# Designing an antibody Fv against the bacterial toxin HicA

The surface covered by this antibody Fv combined two helical regions of HicA with neighbouring strands and loops. It presented hydrophobic side chains, exposed backbone, an arginine and an acidic stretch near the C-terminus.

Target sequence: MPYKANEILAKLLRAGFIIRRQSGSHIVLRHEDGRQTYVAMHTKDVPTGTFNSILKQAKLTREEFDEL

Starting Fv: VH: EVQLQQSGPELVKPGASVKMSCKASGYTSKYSRIHWNKQSHGKSLEWIGYIFLDSGFTGYNHKFKGKATLTVDKSSSTAYMDVRTLTSEDSAVYYCGRELKGYIQYWGQGTTLTVSS VL: DVLMTQTPLSLPVSLGDQASISCRSSQTFNSSYLGLLLEWYLQKPGQSPKLLIYKGSNLFSGVPDRFSGSGSGTDFTLKISRVEAEDLGVYYCFQQYSNSITFGGGTKLEIK

A model of the two together, with the target as the first chain:
């Protein structure tokens, strides 16, 4: 099931990430343990490849992410 | 039907530690989180932390780091909270809450901790 | 750390009144997404809390439609269109912002 960018942002915030900065539609998220990831804020569903990169950078499994 | 059963009331002396439990039964996702909350008599709810049931990964309220330690036994679907160096200010009801889809949808009945000299 | 300020602390009502409870987040930076992280809970006397509203405005299953949530930015409101006896108790807003997950101070809805 694809996620929208705002859903991904909310889940990352619930998972301990903080918005470090925003440049236009691009949000940089940082965790105090050094993890960093990026979300481009658009209304469309996030492409699968982009979503998988976000999960890899956030070190979250899809299953964990779905439950956030 | 999801249920959360918390361990019974505790009466302890200052300086001691206590370990309380929260057992999840019924349908449970191993990827969800258990939240712990404190409520002193007549006071508001205060969030302590969460723990992922599967991975054991935790997040803590800074006020409770070093005071509370969260652990999990995945095989029994039981979360534990150890509260150390007890004082009278730790006297409270402690609730566990099970998160489903990002919201705390199920709450335990609470564990009453009384710290008395 | 994020602070959630609720007002009023006590809200005396007559049955059938409209009630309005406010919650404000101290998180002002990038606040447009805070509603997605906001929940409302009711704790009736002697009971554990129960979820009423998630994502700022969505009613949880089984919650009567006399309850509504609204708000944007840092300011959120829970309304009850006609208070019934079963609605009495303490209402909490709750925001899951990073590891600064925070309850508001609570609003006690009670009979005049």
């Amino acid at each position: 099931m694809p996620y929208k960018a705002n859903e991904i942002l909310a889940k990352l915030l619930r998972a301990g990430f903080i918005i470090r900065r925003q440049s236009g539609s691009h949000i940089v998220l940082r965790h105090e343990d050094g993890r960093q990831t990026y979300v481009a804020m658009h209304t469309k569903d996030v492409p699968t490849g982009t979503f998988n990169s976000i999960l890899k950078q956030a070190k979250l499994t899809r299953e964990e992410f779905d439950e956030l | 039907e999801v249920q959360l059963q918390q361990s019974g009331p505790e009466l302890v002396k200052p300086g001691a530690s206590v370990k309380m439990s929260c057992k999840a039964s019924g349908y449970t996702s191993k990827y969800s989180r258990i939240h712990w909350n404190k409520q002193s008599h007549g006071k508001s709810l205060e969030w302590i932390g969460y723990i992922f049931l599967d991975s054991g990964f935790t997040g803590y309220n800074h006020k409770f780091k070093g005071k509370a330690t969260l652990t999990v036994d995945k095989s029994s679907s039981t979360a534990y909270m150890d509260v150390r160096t007890l004082t009278s200010e730790d006297s409270a009801v402690y609730y566990c809450g099970r998160e489903l889809k990002g919201y705390i949808q199920y709450w335990g009945q609470g564990t009453t901790l009384t710290v008395s000299s | 750390d994020v602070l959630m300020t609720q007002t009023p602390l006590s809200l005396p009502v007559s049955l059938g009144d409209q009630a309005s409870i406010s919650c404000r987040s101290s998180q002002t930076f990038n606040s447009s997404y805070l509603g997605l992280l906001l929940e409302w809970y009711l704790q009736k006397p002697g009971q554990s809390p129960k979820l009423l509203i998630y994502k700022g405005s969505n009613l949880f299953s089984g919650v009567p439609d006399r309850f509504s949530g609204s708000g944007s930015g840092t300011d959120f409101t829970l309304k009850i269109s006609r208070v019934e006896a079963e609605d009495l108790g303490v209402y909490y807003c709750f925001q899951q912002y990073s590891n600064s997950i925070t309850f508001g101070g609570g609003t006690k809805l009670e009979i005049k």

All structures and binding outcomes here were computed, not measured. Binder residues carry HC (heavy chain) or LC (light chain) and are numbered sequentially along each chain; unprefixed residues are HicA's. Each design was built from and compared with the parent, the best design so far, and only improvements were carried forward.

## Design 1

In terms of predicted binding, HC Y50D with LC L37F was a large step backward. In the parent, LC L37 in CDR-L1 lay against A10, L13 and R14, while HC Y50 in CDR-H2 grazed R14 and A15. The variant could not be placed reliably, leaving the cause unresolved.

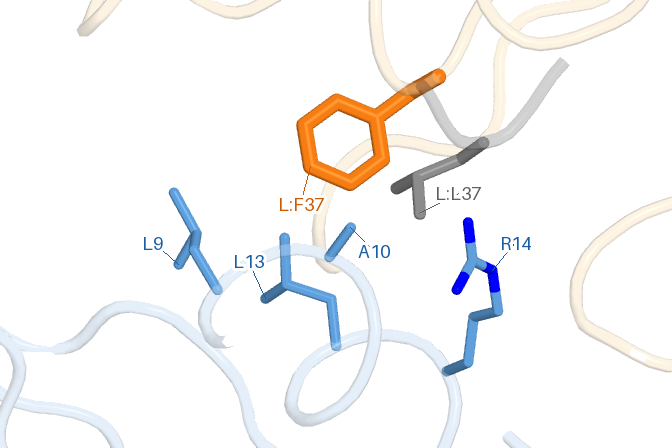
LC L37F beside L9, A10, L13 and R14, with the old side chain gray, the new one orange and target residues blue. Each close-up shows one of several predicted models, with close polar atoms joined by dashes; the description keeps to bonds found in a majority of the models.

## Design 2

Introducing HC G102N and LC S98D sharply decreased predicted affinity. HC G102 in CDR-H3 had hydrogen-bonded to E67, backbone to backbone. LC S98 in CDR-L3 had bonded to the backbone of L13, G16 and F17. Such close approaches may leave little room for larger side chains, though no trustworthy pose emerged to check this.

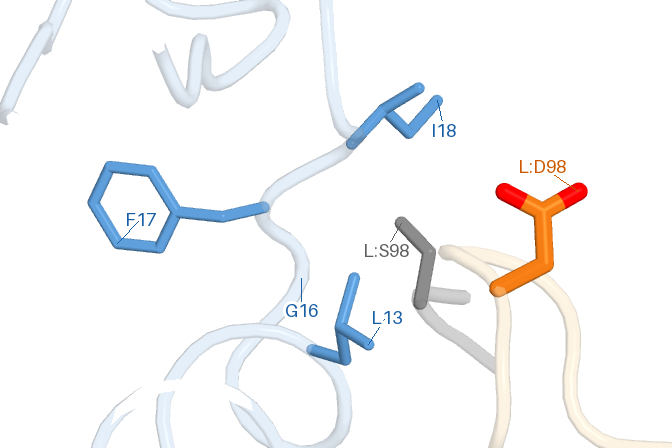
LC S98D overlaid on the parent's pose, near L13, G16, F17 and I18.

## Design 3

HC E99S with LC Y33F registered a rise in predicted affinity and became the parent. Without its hydroxyl, the CDR-L1 ring kept L9 and exchanged M41 for L13 and I19, plausibly suiting this nonpolar patch. HC 99 in CDR-H3 only brushed E67 before and after, but removing an acid there may have eased repulsion. Neither substitution was tested alone.

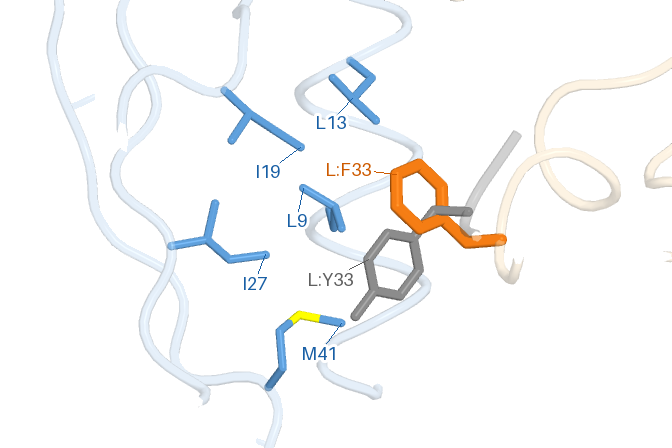
LC Y33F among L9, L13, I19, I27 and M41.

## Design 4

For modelled binding, HC R33A with LC L36T was a major setback. HC R33 in CDR-H1 had bonded to the R14 backbone and rested against L68. LC L36 in CDR-L1 had covered N6 and A10, its backbone bonding to R14. Shortening either could have removed support, but the variant's placement was uncertain.

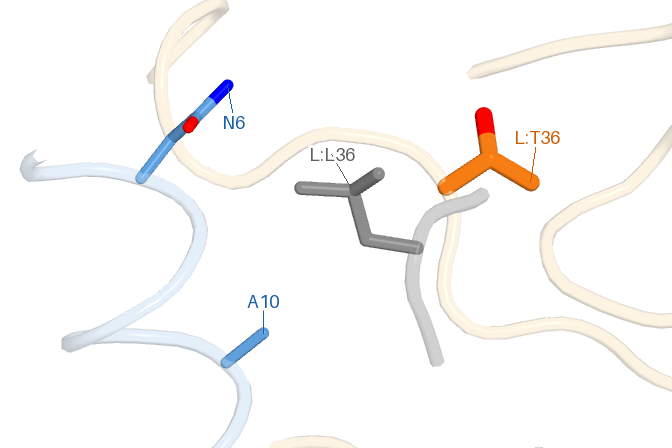
LC L36T overlaid on the parent's pose, near N6 and A10.

## Design 5

Introducing LC S98W greatly reduced predicted affinity. Tryptophan still touched I18 but lost the hydrogen bonds to L13, G16 and F17, probably because its bulk held CDR-L3 away from the target backbone. A new bond from HC Y50 to the R14 backbone did not compensate.

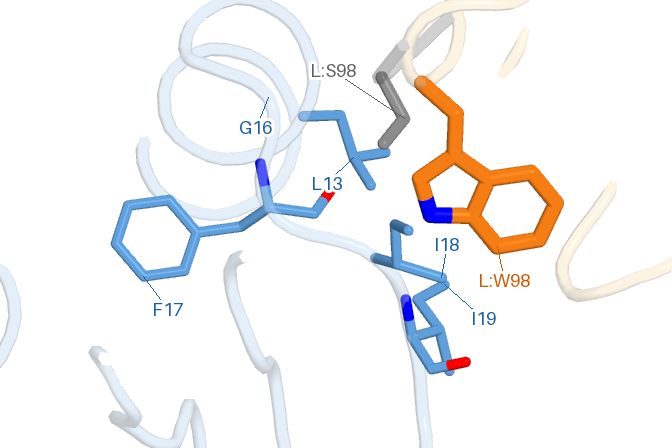
LC S98W beside L13, G16, F17, I18 and I19.

## Design 6

LC I101N moved predicted affinity up and was carried forward. The CDR-L3 isoleucine had skimmed R14, whereas asparagine made no lasting target contact. HC S29 lost its packing against E67, and LC S98 its bond to G16. These contacts did not explain the gain.

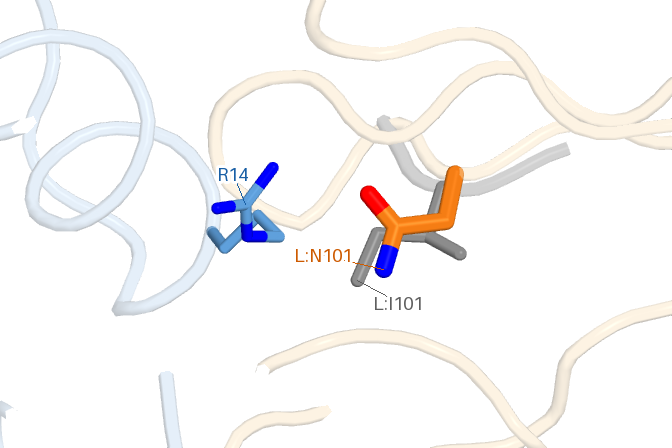
LC I101N near R14.

## Design 7

In predicted binding, HC L100F with LC S98N fell far behind the parent. HC 100 in CDR-H3 remained marginal to E67. LC N98 kept the L13 bond and I18 contact but lost the bond to F17. Elsewhere, HC Y31 left E64, and HC R33 and HC Y50 lost their bonds to R14 and A15 respectively, suggesting a wider shift.

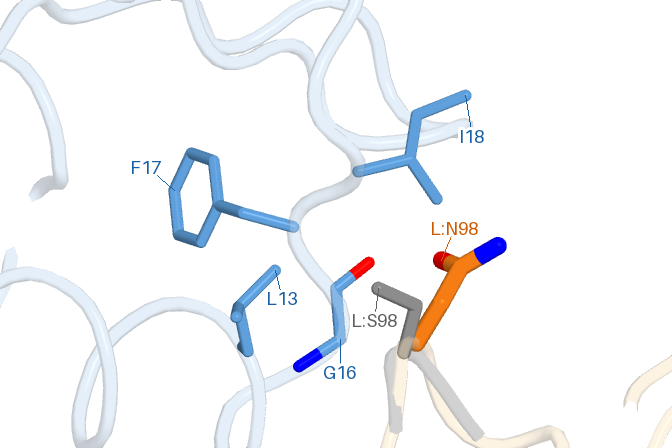
LC S98N beside L13, G16, F17 and I18.

## Design 8

Introducing LC N30Y and LC L37M into CDR-L1 lowered modelled affinity steeply. LC Y30 preserved the hydrogen bond to Q22 and reached I27, while LC M37 kept A10 and R14 but lost L13. Branched leucine may fit this helix better than methionine, although the tyrosine could also have been responsible.

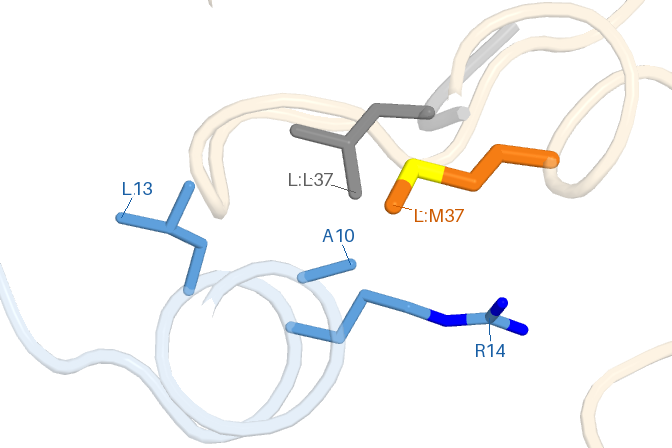
LC L37M beside A10, L13 and R14.

## Design 9

HC Y50F with HC G102L registered a large drop in predicted affinity. HC F50 lay against A15 and L68 but lacked tyrosine's bond to the A15 backbone. HC L102 touched E67 and L68 but lost glycine's backbone bond to E67, and LC L37 slipped off L13. Nonpolar contact apparently substituted poorly for hydrogen bonding.

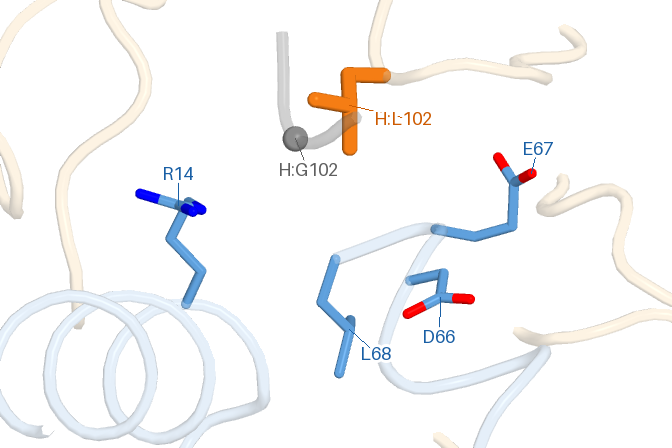
HC G102L near R14, D66, E67 and L68.

## Design 10

In terms of computed binding, LC Q96D was much worse than the parent. Both CDR-L3 residues leaned on R14, and aspartate gained no salt bridge. HC K101 lost a backbone bond to E67, LC L37 lost L13, and LC S98 lost I18. The shorter, charged side chain may have unsettled both chains' seating.

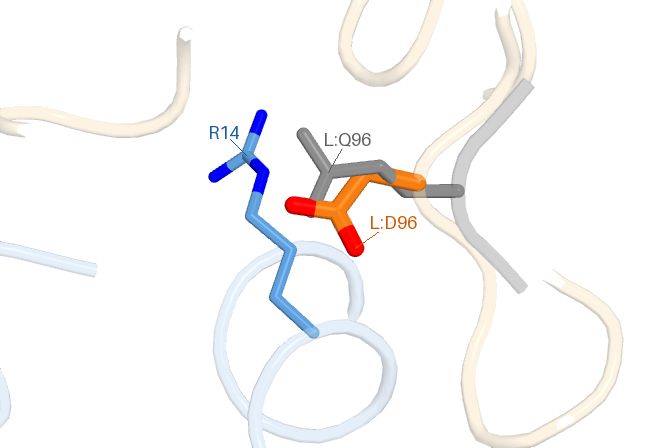
LC Q96D beside R14.

## Design 11

Introducing HC Y50Q and HC S55N into CDR-H2 increased predicted affinity, giving a new parent. HC Q50 bonded to the backbone of R14 instead of A15, and HC N55 retained serine's bond to E64. HC F52 gained contact with L60 and HC F57 with K59. Together the substitutions seemed to seat the loop better, despite bringing HC D54 near the similarly charged E64.

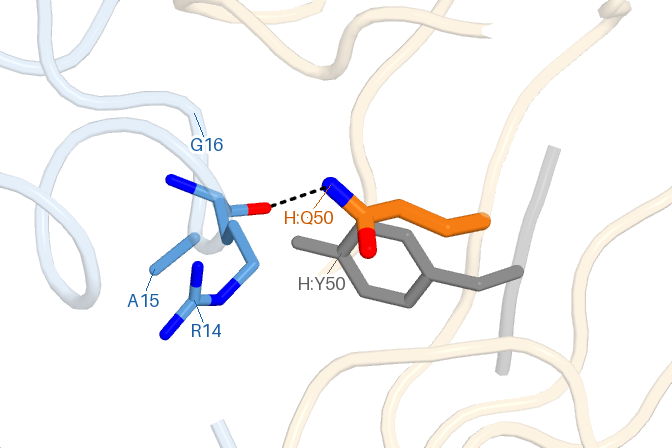
HC Y50Q beside R14, A15 and G16.

## Design 12

HC Q50L with HC F57Y sent predicted affinity far down. Leucine's side chain could not replace glutamine's bond to R14. HC F57 had nestled against R35, K59 and L60, whereas tyrosine scarcely reached K59. HC F52 also lost L60 and HC K101 a bond to E67, and new contacts elsewhere did not make up the difference.

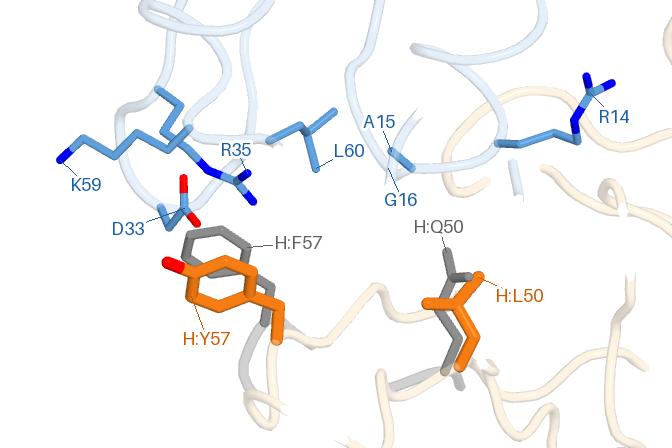
HC F57Y and HC Q50L with R14, A15, R35, K59 and L60.

## Design 13

For predicted binding, HC S32H was a step backward. The CDR-H1 serine had no persistent target contact, while histidine met E67 and HC D54 settled against E64. Pressing those last two acids together may have been costly, but the contacts offered no firm explanation.

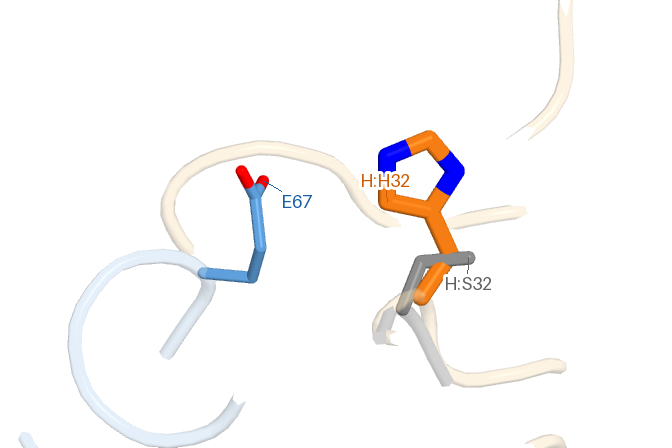
HC S32H beside E67.

## Design 14

Introducing HC Q50D and LC S98F severely decreased predicted affinity, and no dependable pose was found. Both original residues had hydrogen-bonded to target backbone. Phenylalanine may have crowded that approach, as proposed for LC S98W, but its effect could not be separated from the aspartate's.

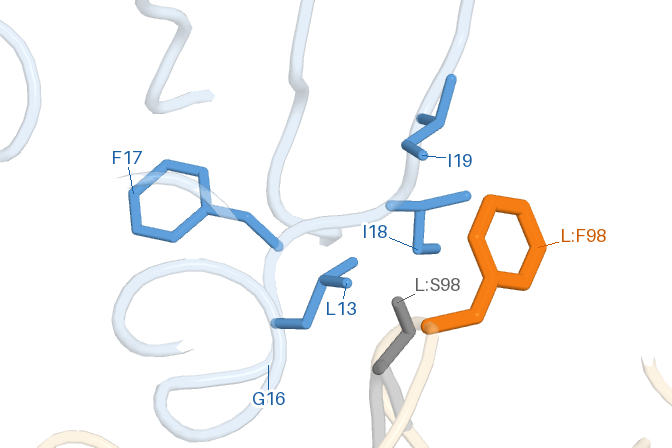
LC S98F overlaid on the parent's pose, near L13, G16, F17, I18 and I19.

## Design 15

HC F57G with LC F29G read essentially flat in predicted affinity, so the parent stayed. The glycines gave up the contacts of HC F57 with R35, K59 and L60, and of LC F29 in CDR-L1 with I19 and Q22. HC F52 also left L60. Either this packing was dispensable, or new contacts, HC Y31 with E67 and HC D54 with E64, offset its loss.

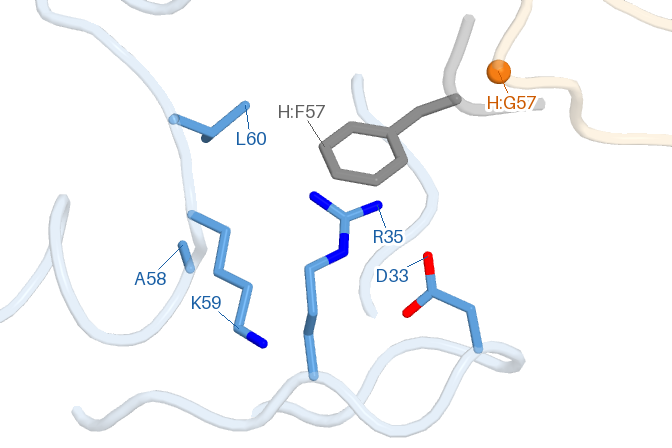
HC F57G near D33, R35, A58, K59 and L60.

## Design 16

In modelled binding, HC K101R with LC L36E was neither a clear gain nor a loss. HC 101 in CDR-H3 bonded to E67 through its backbone with either side chain. LC E36 gave up packing against N6 and A10 but kept its backbone bond to R14, while LC F33 picked up N6. Reliance on backbone probably explained the tolerance.

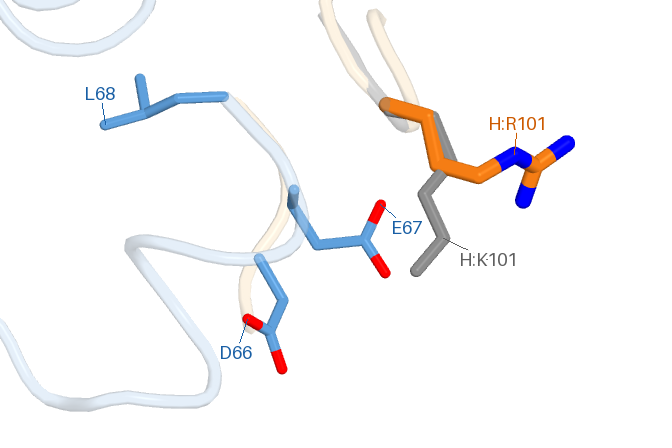
HC K101R beside D66, E67 and L68.

## Design 17

Introducing HC S29T and LC L36R left predicted affinity about unchanged. HC 29 in CDR-H1 stayed at the fringe of E67. LC R36 lost A10 but retained N6 and the backbone bond to R14, and LC F33 again reached N6. LC 36 thus appeared to accept either charge.

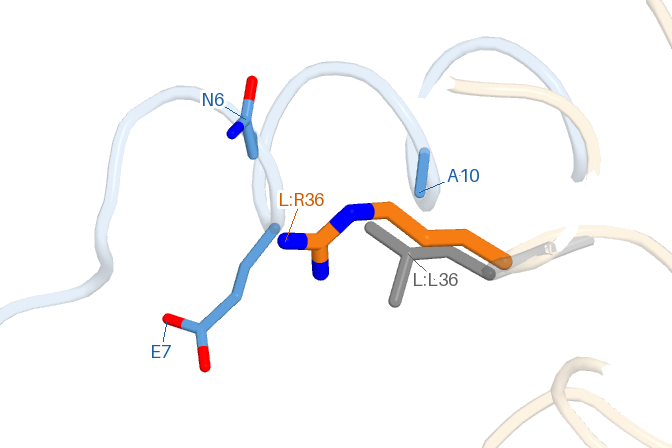
LC L36R beside N6, E7 and A10.

## What HicA wants from a binder

Design 11 was the best overall, with predicted binding far better than the start and a confidently modelled interface. It carried HC Y50Q, HC S55N, HC E99S, LC Y33F and LC I101N.

Final Fv: VH: EVQLQQSGPELVKPGASVKMSCKASGYTSKYSRIHWNKQSHGKSLEWIGQIFLDNGFTGYNHKFKGKATLTVDKSSSTAYMDVRTLTSEDSAVYYCGRSLKGYIQYWGQGTTLTVSS VL: DVLMTQTPLSLPVSLGDQASISCRSSQTFNSSFLGLLLEWYLQKPGQSPKLLIYKGSNLFSGVPDRFSGSGSGTDFTLKISRVEAEDLGVYYCFQQYSNSNTFGGGTKLEIK

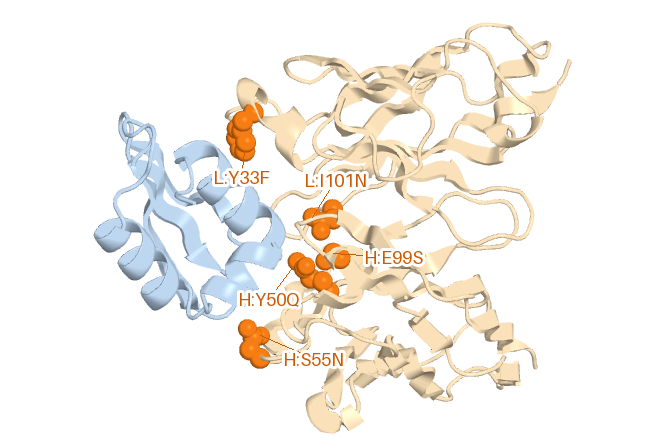
The final complex, with HicA pale blue, the Fv pale orange and side chains that differ from the start as orange spheres.

The predictions favored hydrogen bonds to HicA's exposed backbone: a small serine at LC 98 against L13 and F17, arginine at HC 33 and glutamine at HC 50 against R14, and the backbone of HC 101 and HC G102 against E67. They also favored nonpolar LC F33 and LC L37 around L13, and neutral glutamine at LC 96 beside R14. Of these positions, only LC 96 and LC 98 were tested alone, so the other preferences were less certain.

The models tolerated paired changes involving LC 29, LC 36, HC 29, HC 57 and HC 101, though not every pair. They argued against bulk at LC 98, aspartate at LC 96, histidine at HC 32 and, more tentatively, enlarging HC G102 or trading backbone hydrogen bonds for extra hydrophobic contact.